Biochemist: The target is a LytTR family transcriptional regulator from Bacteroidota, possibly just one domain of it, and the binder is a 93-residue minibinder.

Target sequence: MEESPNNTLKPIVLKTSVGFIFYDYIEVIMCCADGNNTIVFTTLKESSVKILHRISYIEKKYQNEKFLRCHKSYMINLVYLEKLLVKTHQAQLKGGYTVPLSNDCWRKLRNLTETSI

Starting binder: GKEEYVAQIKGYLEEIADLLAEVGDFAETIENKDILDPVDDIHDDANSLAFDVNNLINESGYKLSEKELKKMVKDLKVKLKELREVYEEAKAQ

In silico complex, binder last:
């Protein structure tokens, strides 16, 4: 029975040059703006993929408390946040990624660490 | 040559990083959004430029042309000056 698949499509659907790619939320580590496009970094074998959407489009479409637009050129998945670097206002993510933080974003993330009780 | 520009870039990156830390700390004391917003804006721009240039130098420094390196020196120098000027203006208020 073709109408009864065992699983649903992954919720994040992004356009590539050859079609569409599907991700679960947890598979996306971070995004980096690349002109009118976005580079999406993932936990999968293909660890980075060029997406034919602006980062702002992805941010708006997948408005999620765990996705944070931490800088004009970067969006991160907070599930992978590992360290906040005080001197440089940078975030270090699991998987070896480092991104700059806007001051607004740095304050938000620092406040999370201070209210962890 | 190229090594002279790379050395200048690294020097400006150190200066910008130090000033960004000071400006970031100062920004935490500002309650007036009209004063804070320009400080945040220049801090964000300087931080992003420093981050991008640092990555390029560490990953591709010798692949970059002398012209590209000279432009990086100029961009960092300008941004450092802008960061310092905005910071001093905000402190005066």
């Amino acid at each position: 029975m073709e109408e009864s698949p065992n699983n649903t499509l992954k919720p994040i659907v992004l356009k590539t040059s050859v079609g569409f790619i599907f991700y679960d939320y947890i598979e996306v580590i971070m995004c980096c703006a690349d002109g009118n496009n976005t580079i999406v970094f993932t936990t999968l074998k293909e660890s980075s993929v060029k997406i034919l959407h602006r980062i702002s489009y992805i941010e708006k479409k997948y408005q999620n408390e765990k996705f944070l637009r931490c800088h004009k050129s970067y969006m991160i998945n907070l599930v992978y946040l590992e360290k906040l670097l005080v001197k440089t206002h940078q975030a270090q993510l699991k998987g070896g990624y480092t991104v700059p933080l806007s001051n607004d974003c740095w304050r938000k993330l620092r406040n999370l660490t201070e209210t962890s009780i | 040559g190229k090594e002279e520009y790379v050395a200048q870039i690294k020097g400006y990156l150190e200066e910008i990083a130090d000033l960004l830390a000071e400006v970031g700390d100062f920004a935490e004391t500002i309650e007036n959004k009209d004063i804070l917003d320009p400080v945040d804006d220049i801090h964000d721009d300087a931080n992003s430029l420093a981050f991008d240039v640092n990555n390029l130098i560490n990953e591709s420094g010798y692949k970059l042309s002398e012209k590209e390196l000279k432009k990086m020196v100029k961009d960092l120098k300008v941004k450092l000056k802008e960061l310092r000027e905005v910071y001093e203006e905000a402190k005066a208020q």

Where is the site?

Structural biologist: It spans strands bearing the target's Tyr74, His89 and Thr98 to Pro100, neighbouring loops, and a helical stretch with Asn103 and Arg107. The binder faces it with its first two helices. Every residue we discuss numbered above 70 is the target's, and the rest are the binder's. All structures, and all gains, losses and ties, are computed rather than measured.

Biochemist: In the first round, does G24S strengthen, weaken or preserve binding?

Structural biologist: Strengthens, by this estimate. Gly24, on the first helix, only grazes the target's His89, whereas serine offers a hydroxyl that hydrogen-bonds to Asn103. The binder's His43 also gains a bond to the Asn103 backbone, though Glu28 stops resting against Arg107. This becomes the incumbent, the design the next substitution is made on and judged against.

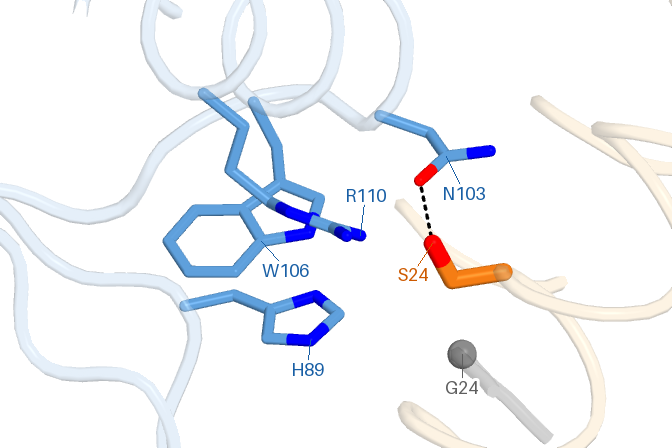
G24S near the target's His89, Asn103 and Trp106, with the old side chain gray, the new one orange and target residues blue. Only one of the repeated predictions is pictured each time, with dashes for its possible hydrogen bonds; some don't hold up in repeat predictions, and the text doesn't count them.

Biochemist: L20M: keep or toss?

Structural biologist: Keep; predicted binding improves. Leu20, a helical turn earlier, hardly reaches the target's Thr88 and His89. Methionine packs against His89, probably because its longer, flexible chain spans the gap. The incumbent now carries G24S/L20M.

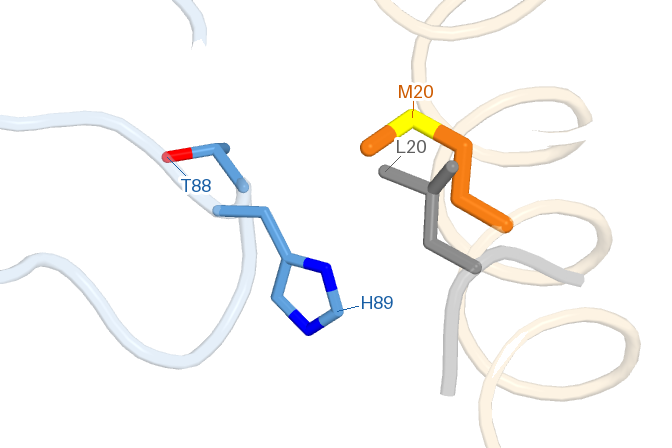
L20M beside the target's Thr88 and His89.

Biochemist: Suppose E14S were present. Would this be a poorer binder?

Structural biologist: No, it is modelled as about as good as before. Neither glutamate nor serine makes a lasting target contact from this spot on the first helix, so little is at stake here. Glu14 stays.

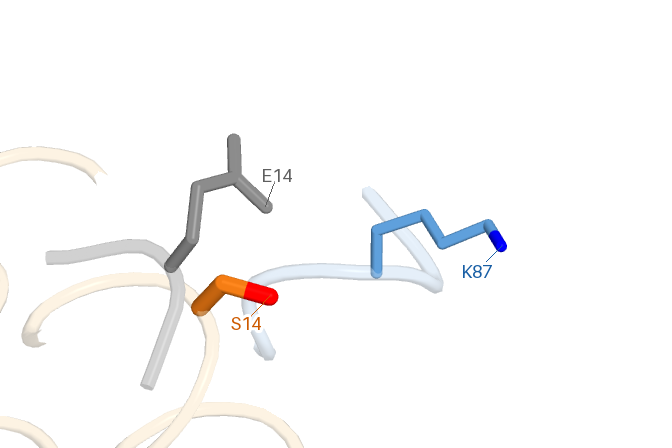
E14S with the target's Lys87.

Biochemist: Briefly, what is the expected effect of D44T?

Structural biologist: It is expected to diminish binding greatly. Asp44, on the second helix, lies against the target's Ser102 and hydrogen-bonds to the Asn103 backbone. With threonine, no reliable binding arrangement emerges. Losing a carboxylate suited to accepting that backbone bond is a plausible cause. We retain aspartate.

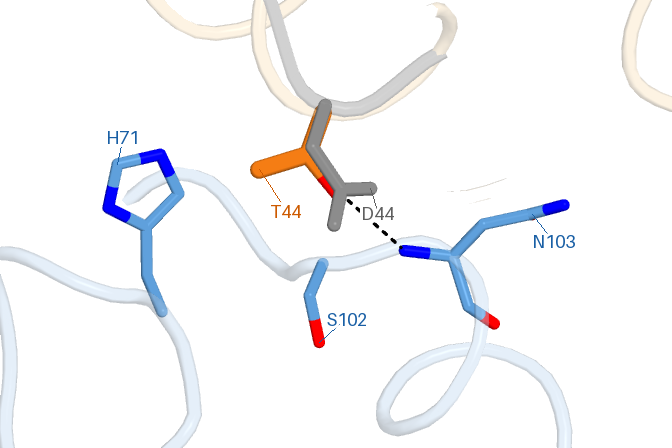
D44T near the target's His71, Ser102 and Asn103.

Biochemist: What is your best estimate for D40F?

Structural biologist: It weakens predicted binding severely. Asp40, also on the second helix, packs against and hydrogen-bonds to the target's Asn103, and forms a salt bridge with Arg107. Phenylalanine can supply neither polar interaction, which may be why the variant cannot be placed with confidence. The incumbent stands.

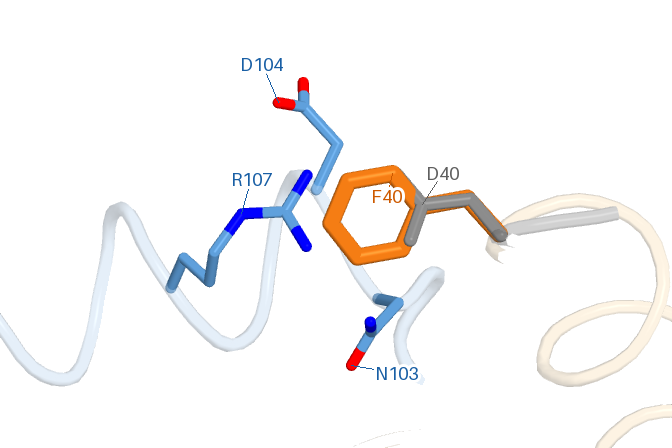
D40F laid onto the earlier design's pose, with the target's Asn103, Asp104 and Arg107.

Biochemist: Keep or toss H43W?

Structural biologist: Toss; computed binding worsens sharply. His43 sits on the second helix against the target's His89 and Asn103, and hydrogen-bonds to His89. The larger tryptophan may fit that space poorly, but the variant's placement is too uncertain to show how.

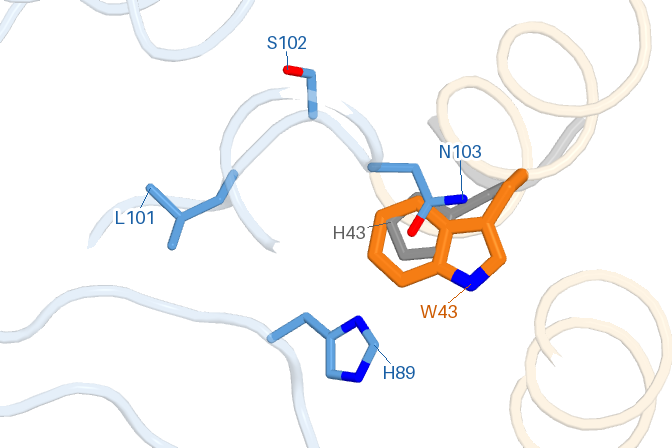
H43W among the target's His89, Leu101, Ser102 and Asn103.

Biochemist: If A17W were present, would binding be poorer?

Structural biologist: No, the prediction is a better binder. Ala17, on the first helix, just brushes the target's Lys87. Tryptophan lies against both Lys87 and Thr88, and its broad ring is well suited to covering the hydrocarbon parts of those loop residues. The binder's Phe51 also picks up Gln90. The incumbent becomes G24S/L20M/A17W.

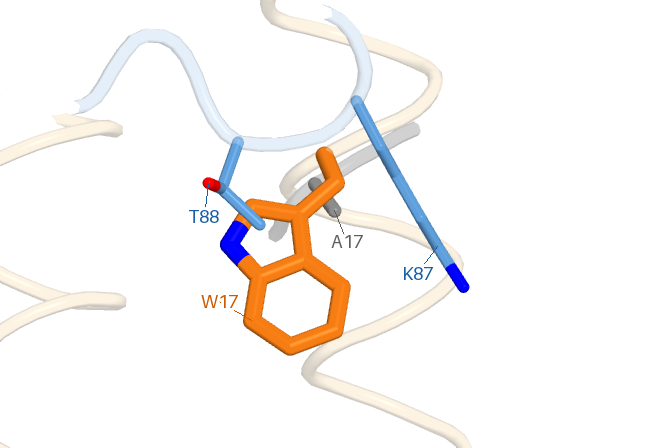
A17W beside the target's Lys87 and Thr88.

Biochemist: What should I expect from F51N?

Structural biologist: Expect diminished binding. Phe51, on the second helix, covers a patch formed by the target's Tyr74, Gln90, Thr98, Val99 and Pro100. The smaller, polar asparagine holds on to Pro100 alone, so lost packing is the likely cost. Phenylalanine stays.

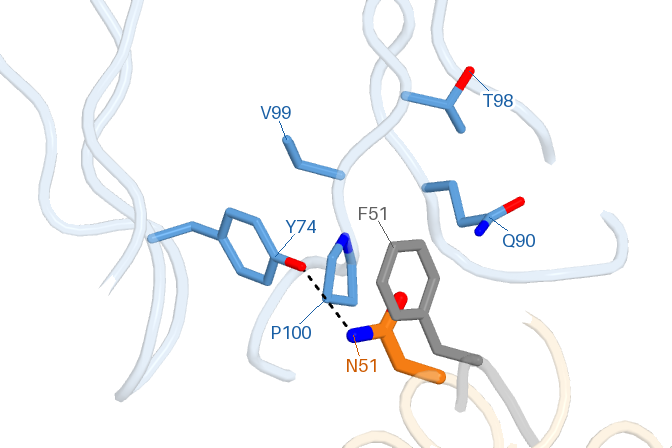
F51N facing the target's Tyr74, Gln90, Thr98, Val99 and Pro100.

Biochemist: H43W comes up again, now alongside Trp17. Does it strengthen, weaken or preserve binding?

Structural biologist: Weakens, by this estimate, so His43 remains. This time tryptophan settles against the target's His89, Ser102 and Asn103, but the histidine's hydrogen bond to His89 is gone. Although the binder's Glu28 regains its packing on Arg107, Met20 leaves His89, Asp40 no longer packs against Asn103, and Asn47 loses its bond to the His89 backbone. The extra bulk seems to unsettle its neighbours.

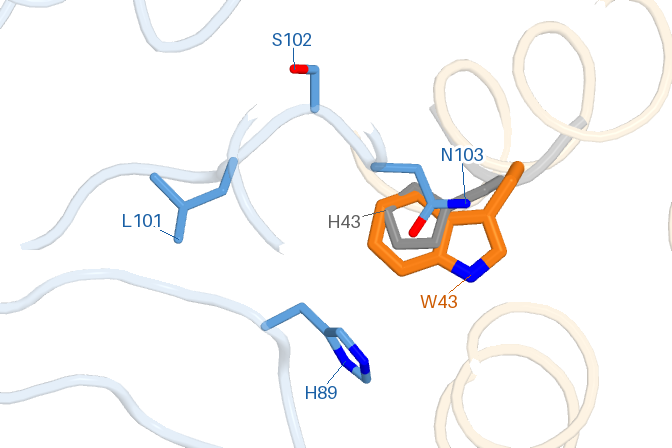
H43W with the target's His89, Leu101, Ser102 and Asn103.

Biochemist: And F51Y, keep or toss?

Structural biologist: Either; predicted binding is essentially unaffected. Tyrosine preserves the ring's packing on the target's Tyr74, Thr98, Val99 and Pro100, gives up Gln90, and adds a hydrogen bond to the Thr98 backbone. It looks like an even trade, and the incumbent keeps Phe51.

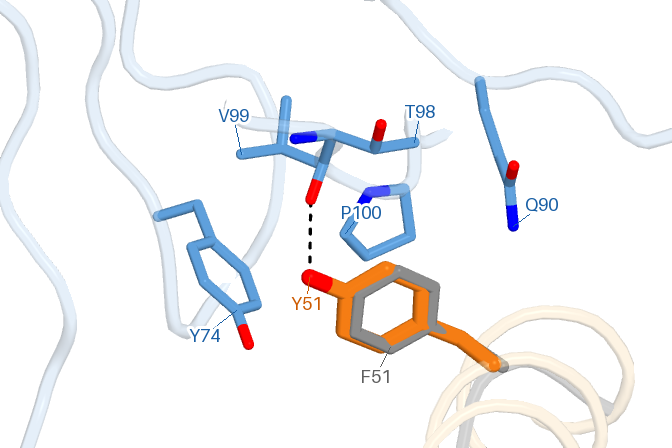
F51Y facing the target's Tyr74, Gln90, Thr98, Val99 and Pro100.

Biochemist: Suppose we had W17S. A poorer binder?

Structural biologist: Yes, a poorer one in the model. Serine hydrogen-bonds to the backbone of the target's Lys87, and the binder's Asp45 gains a salt bridge with Lys72, but the ring's packing on Lys87 and Thr88 disappears. Given that alanine also does less well, surface coverage appears to be what counts here. Trp17 is retained.

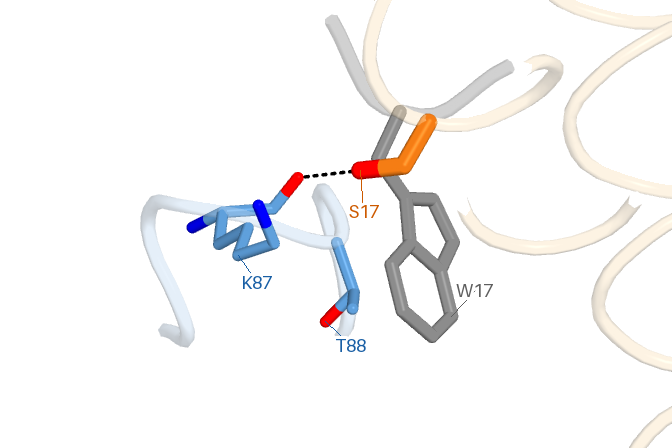
W17S beside the target's Lys87 and Thr88.

Biochemist: In short, what does F51Q do to binding?

Structural biologist: It is expected to diminish it greatly, and is dropped. Glutamine hydrogen-bonds to the target's Tyr74, Gln90 and the Thr98 backbone, yet of the ring's packing only Pro100 survives, and the binder's Trp17 slips off Lys87. Polar groups must shed water to pair up, so such bonds may repay little of what the ring provided.

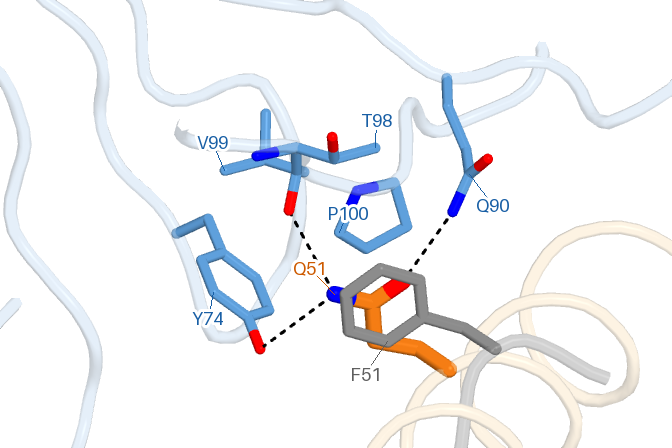
F51Q facing the target's Tyr74, Gln90, Thr98, Val99 and Pro100.

Biochemist: How do you estimate S24G, which restores the starting residue?

Structural biologist: It weakens binding by a wide margin, on this estimate. The hydrogen bond to the target's Asn103 goes, leaving glycine only glancing contact with His89 and Asn103, and the binder's Met20 loses its hold on His89. An Asp18 salt bridge to Lys87 and Glu28 packing on Arg107 do not compensate. Ser24 stays; besides bonding, it may steady the helix better than glycine.

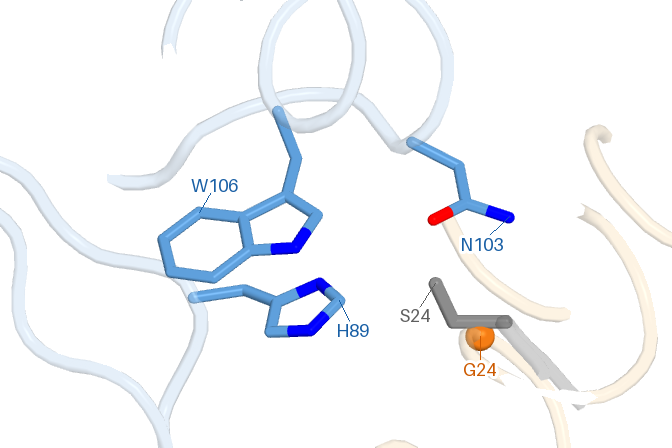
S24G near the target's His89, Asn103 and Trp106.

Biochemist: F51V: keep or toss?

Structural biologist: Toss; modelled binding is much worse. Valine is nonpolar but short, and reaches only Pro100 of the target patch that phenylalanine covers. The binder's Met20 also comes off His89, while Asp45 pairs with Lys72. Hydrophobicity without reach is apparently not enough.

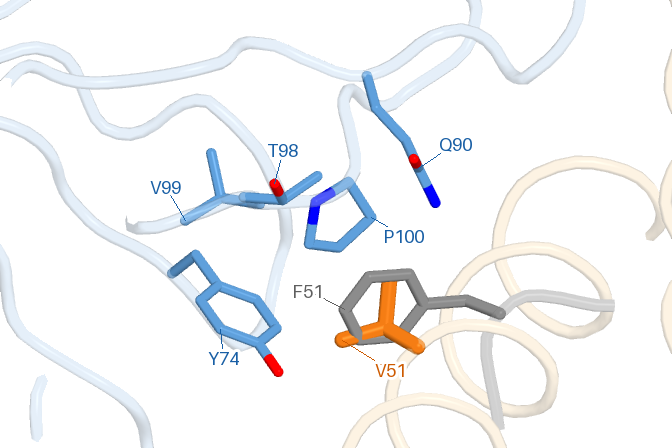
F51V facing the target's Tyr74, Gln90, Thr98, Val99 and Pro100.

Biochemist: Would D44L make a poorer binder?

Structural biologist: Yes, a far poorer one is predicted. Leucine touches the target's His71, abandoning aspartate's contact with Ser102 and its bond to the Asn103 backbone. The binder's Asp40 also loses its packing on Asn103, and Asn47 its bond to the His89 backbone. Like threonine, leucine lacks the carboxylate this position seems to need, so Asp44 remains.

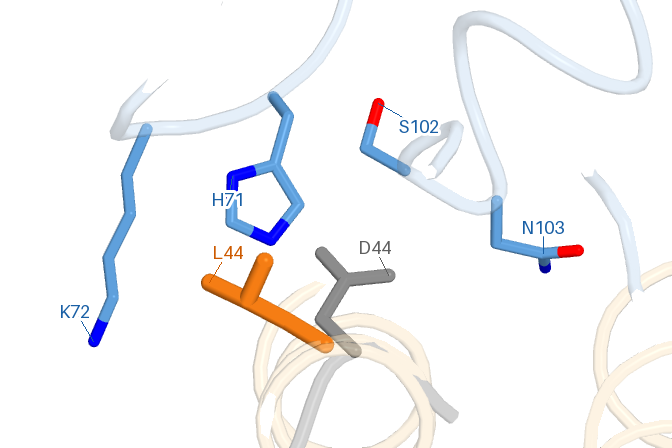
D44L among the target's His71, Lys72, Ser102 and Asn103.

Biochemist: What is the expected effect of A27S?

Structural biologist: It is expected to have no real effect. Ala27, on the first helix, only skims the target's Asn103 and Arg107, and serine hydrogen-bonds to both. The binder also gains salt bridges from Asp18 to Lys87 and Asp25 to Arg110, plus Glu28 packing on Arg107, while Asp40 stops packing against Asn103. The contacts do not explain why this yields no net gain. Ala27 stays.

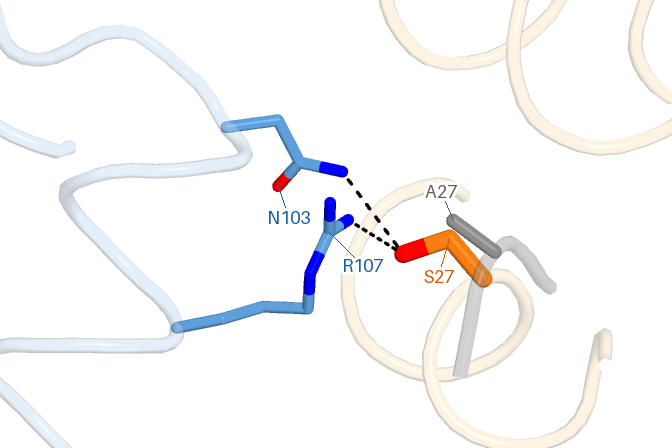
A27S beside the target's Asn103 and Arg107.

Biochemist: Does A27G strengthen, weaken or preserve binding?

Structural biologist: Weakens, by this estimate, and the incumbent is unchanged. Glycine loses even alanine's light touch on the target's Asn103 and Arg107. Since serine is tolerated, a small side chain may be useful for filling space or keeping the helix firm.

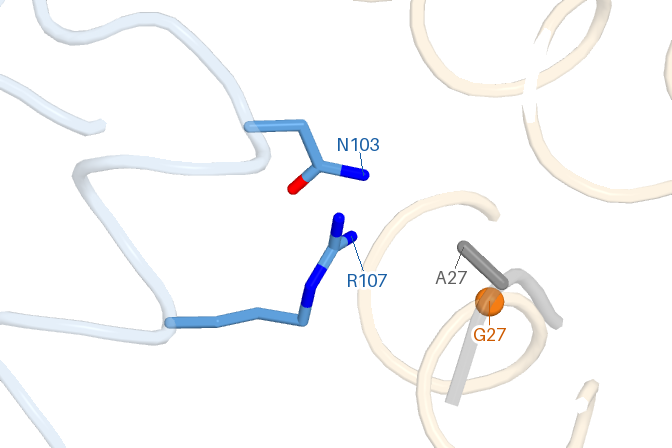
A27G beside the target's Asn103 and Arg107.

Biochemist: Keep or toss F51A?

Structural biologist: Toss; predicted binding falls steeply. Alanine's methyl group meets the target's Pro100 but loses Tyr74, Gln90, Thr98 and Val99. As with the other nonaromatic replacements, most of the packing is gone.

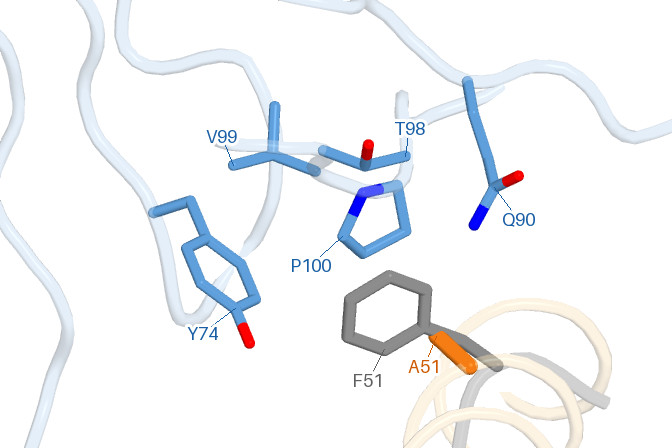
F51A facing the target's Tyr74, Gln90, Thr98, Val99 and Pro100.

Biochemist: Which design is best overall?

Structural biologist: The one carrying A17W/L20M/G24S, all on the first helix. It is predicted to bind far better than the start, with a confidently modelled interface.

Final binder: GKEEYVAQIKGYLEEIWDLMAEVSDFAETIENKDILDPVDDIHDDANSLAFDVNNLINESGYKLSEKELKKMVKDLKVKLKELREVYEEAKAQ

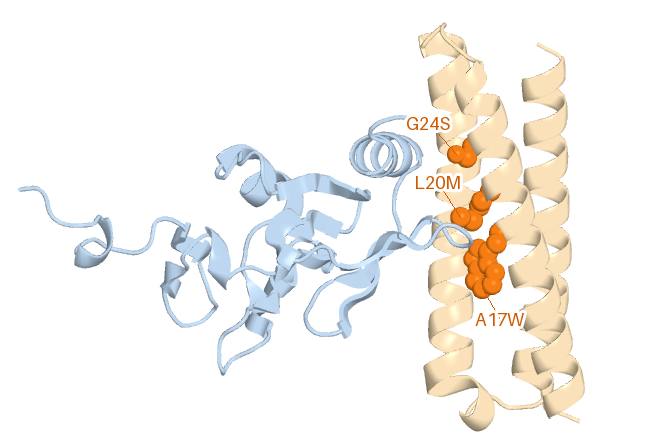
The whole final complex, with the target pale blue, the binder pale orange and the side chains that differ from the start as orange spheres.

Biochemist: What does this target want from a binder?

Structural biologist: On the binder's first helix, the predictions favor a broad ring at 17 against the target's Lys87 and Thr88, methionine at 20 reaching His89, serine at 24 bonding to Asn103, and alanine or serine at 27.

On the second helix, they favor aspartates at 40 and 44 around the target's Asn103, histidine at 43 against His89, and phenylalanine or tyrosine at 51 over the patch from Tyr74 to Pro100. In the final model the binder's Asn47 also bonds to the His89 and Leu101 backbones, Ser48 bonds to His71, and Glu28 and Glu14 pair with Arg110 and Lys87. Of these, only Glu14 is varied, without effect, in a design lacking that salt bridge.

The predictions argue against glycine at 24 or 27, tryptophan at 43, losing either aspartate's carboxylate, and trading the rings at 17 or 51 for smaller side chains, even ones that add hydrogen bonds.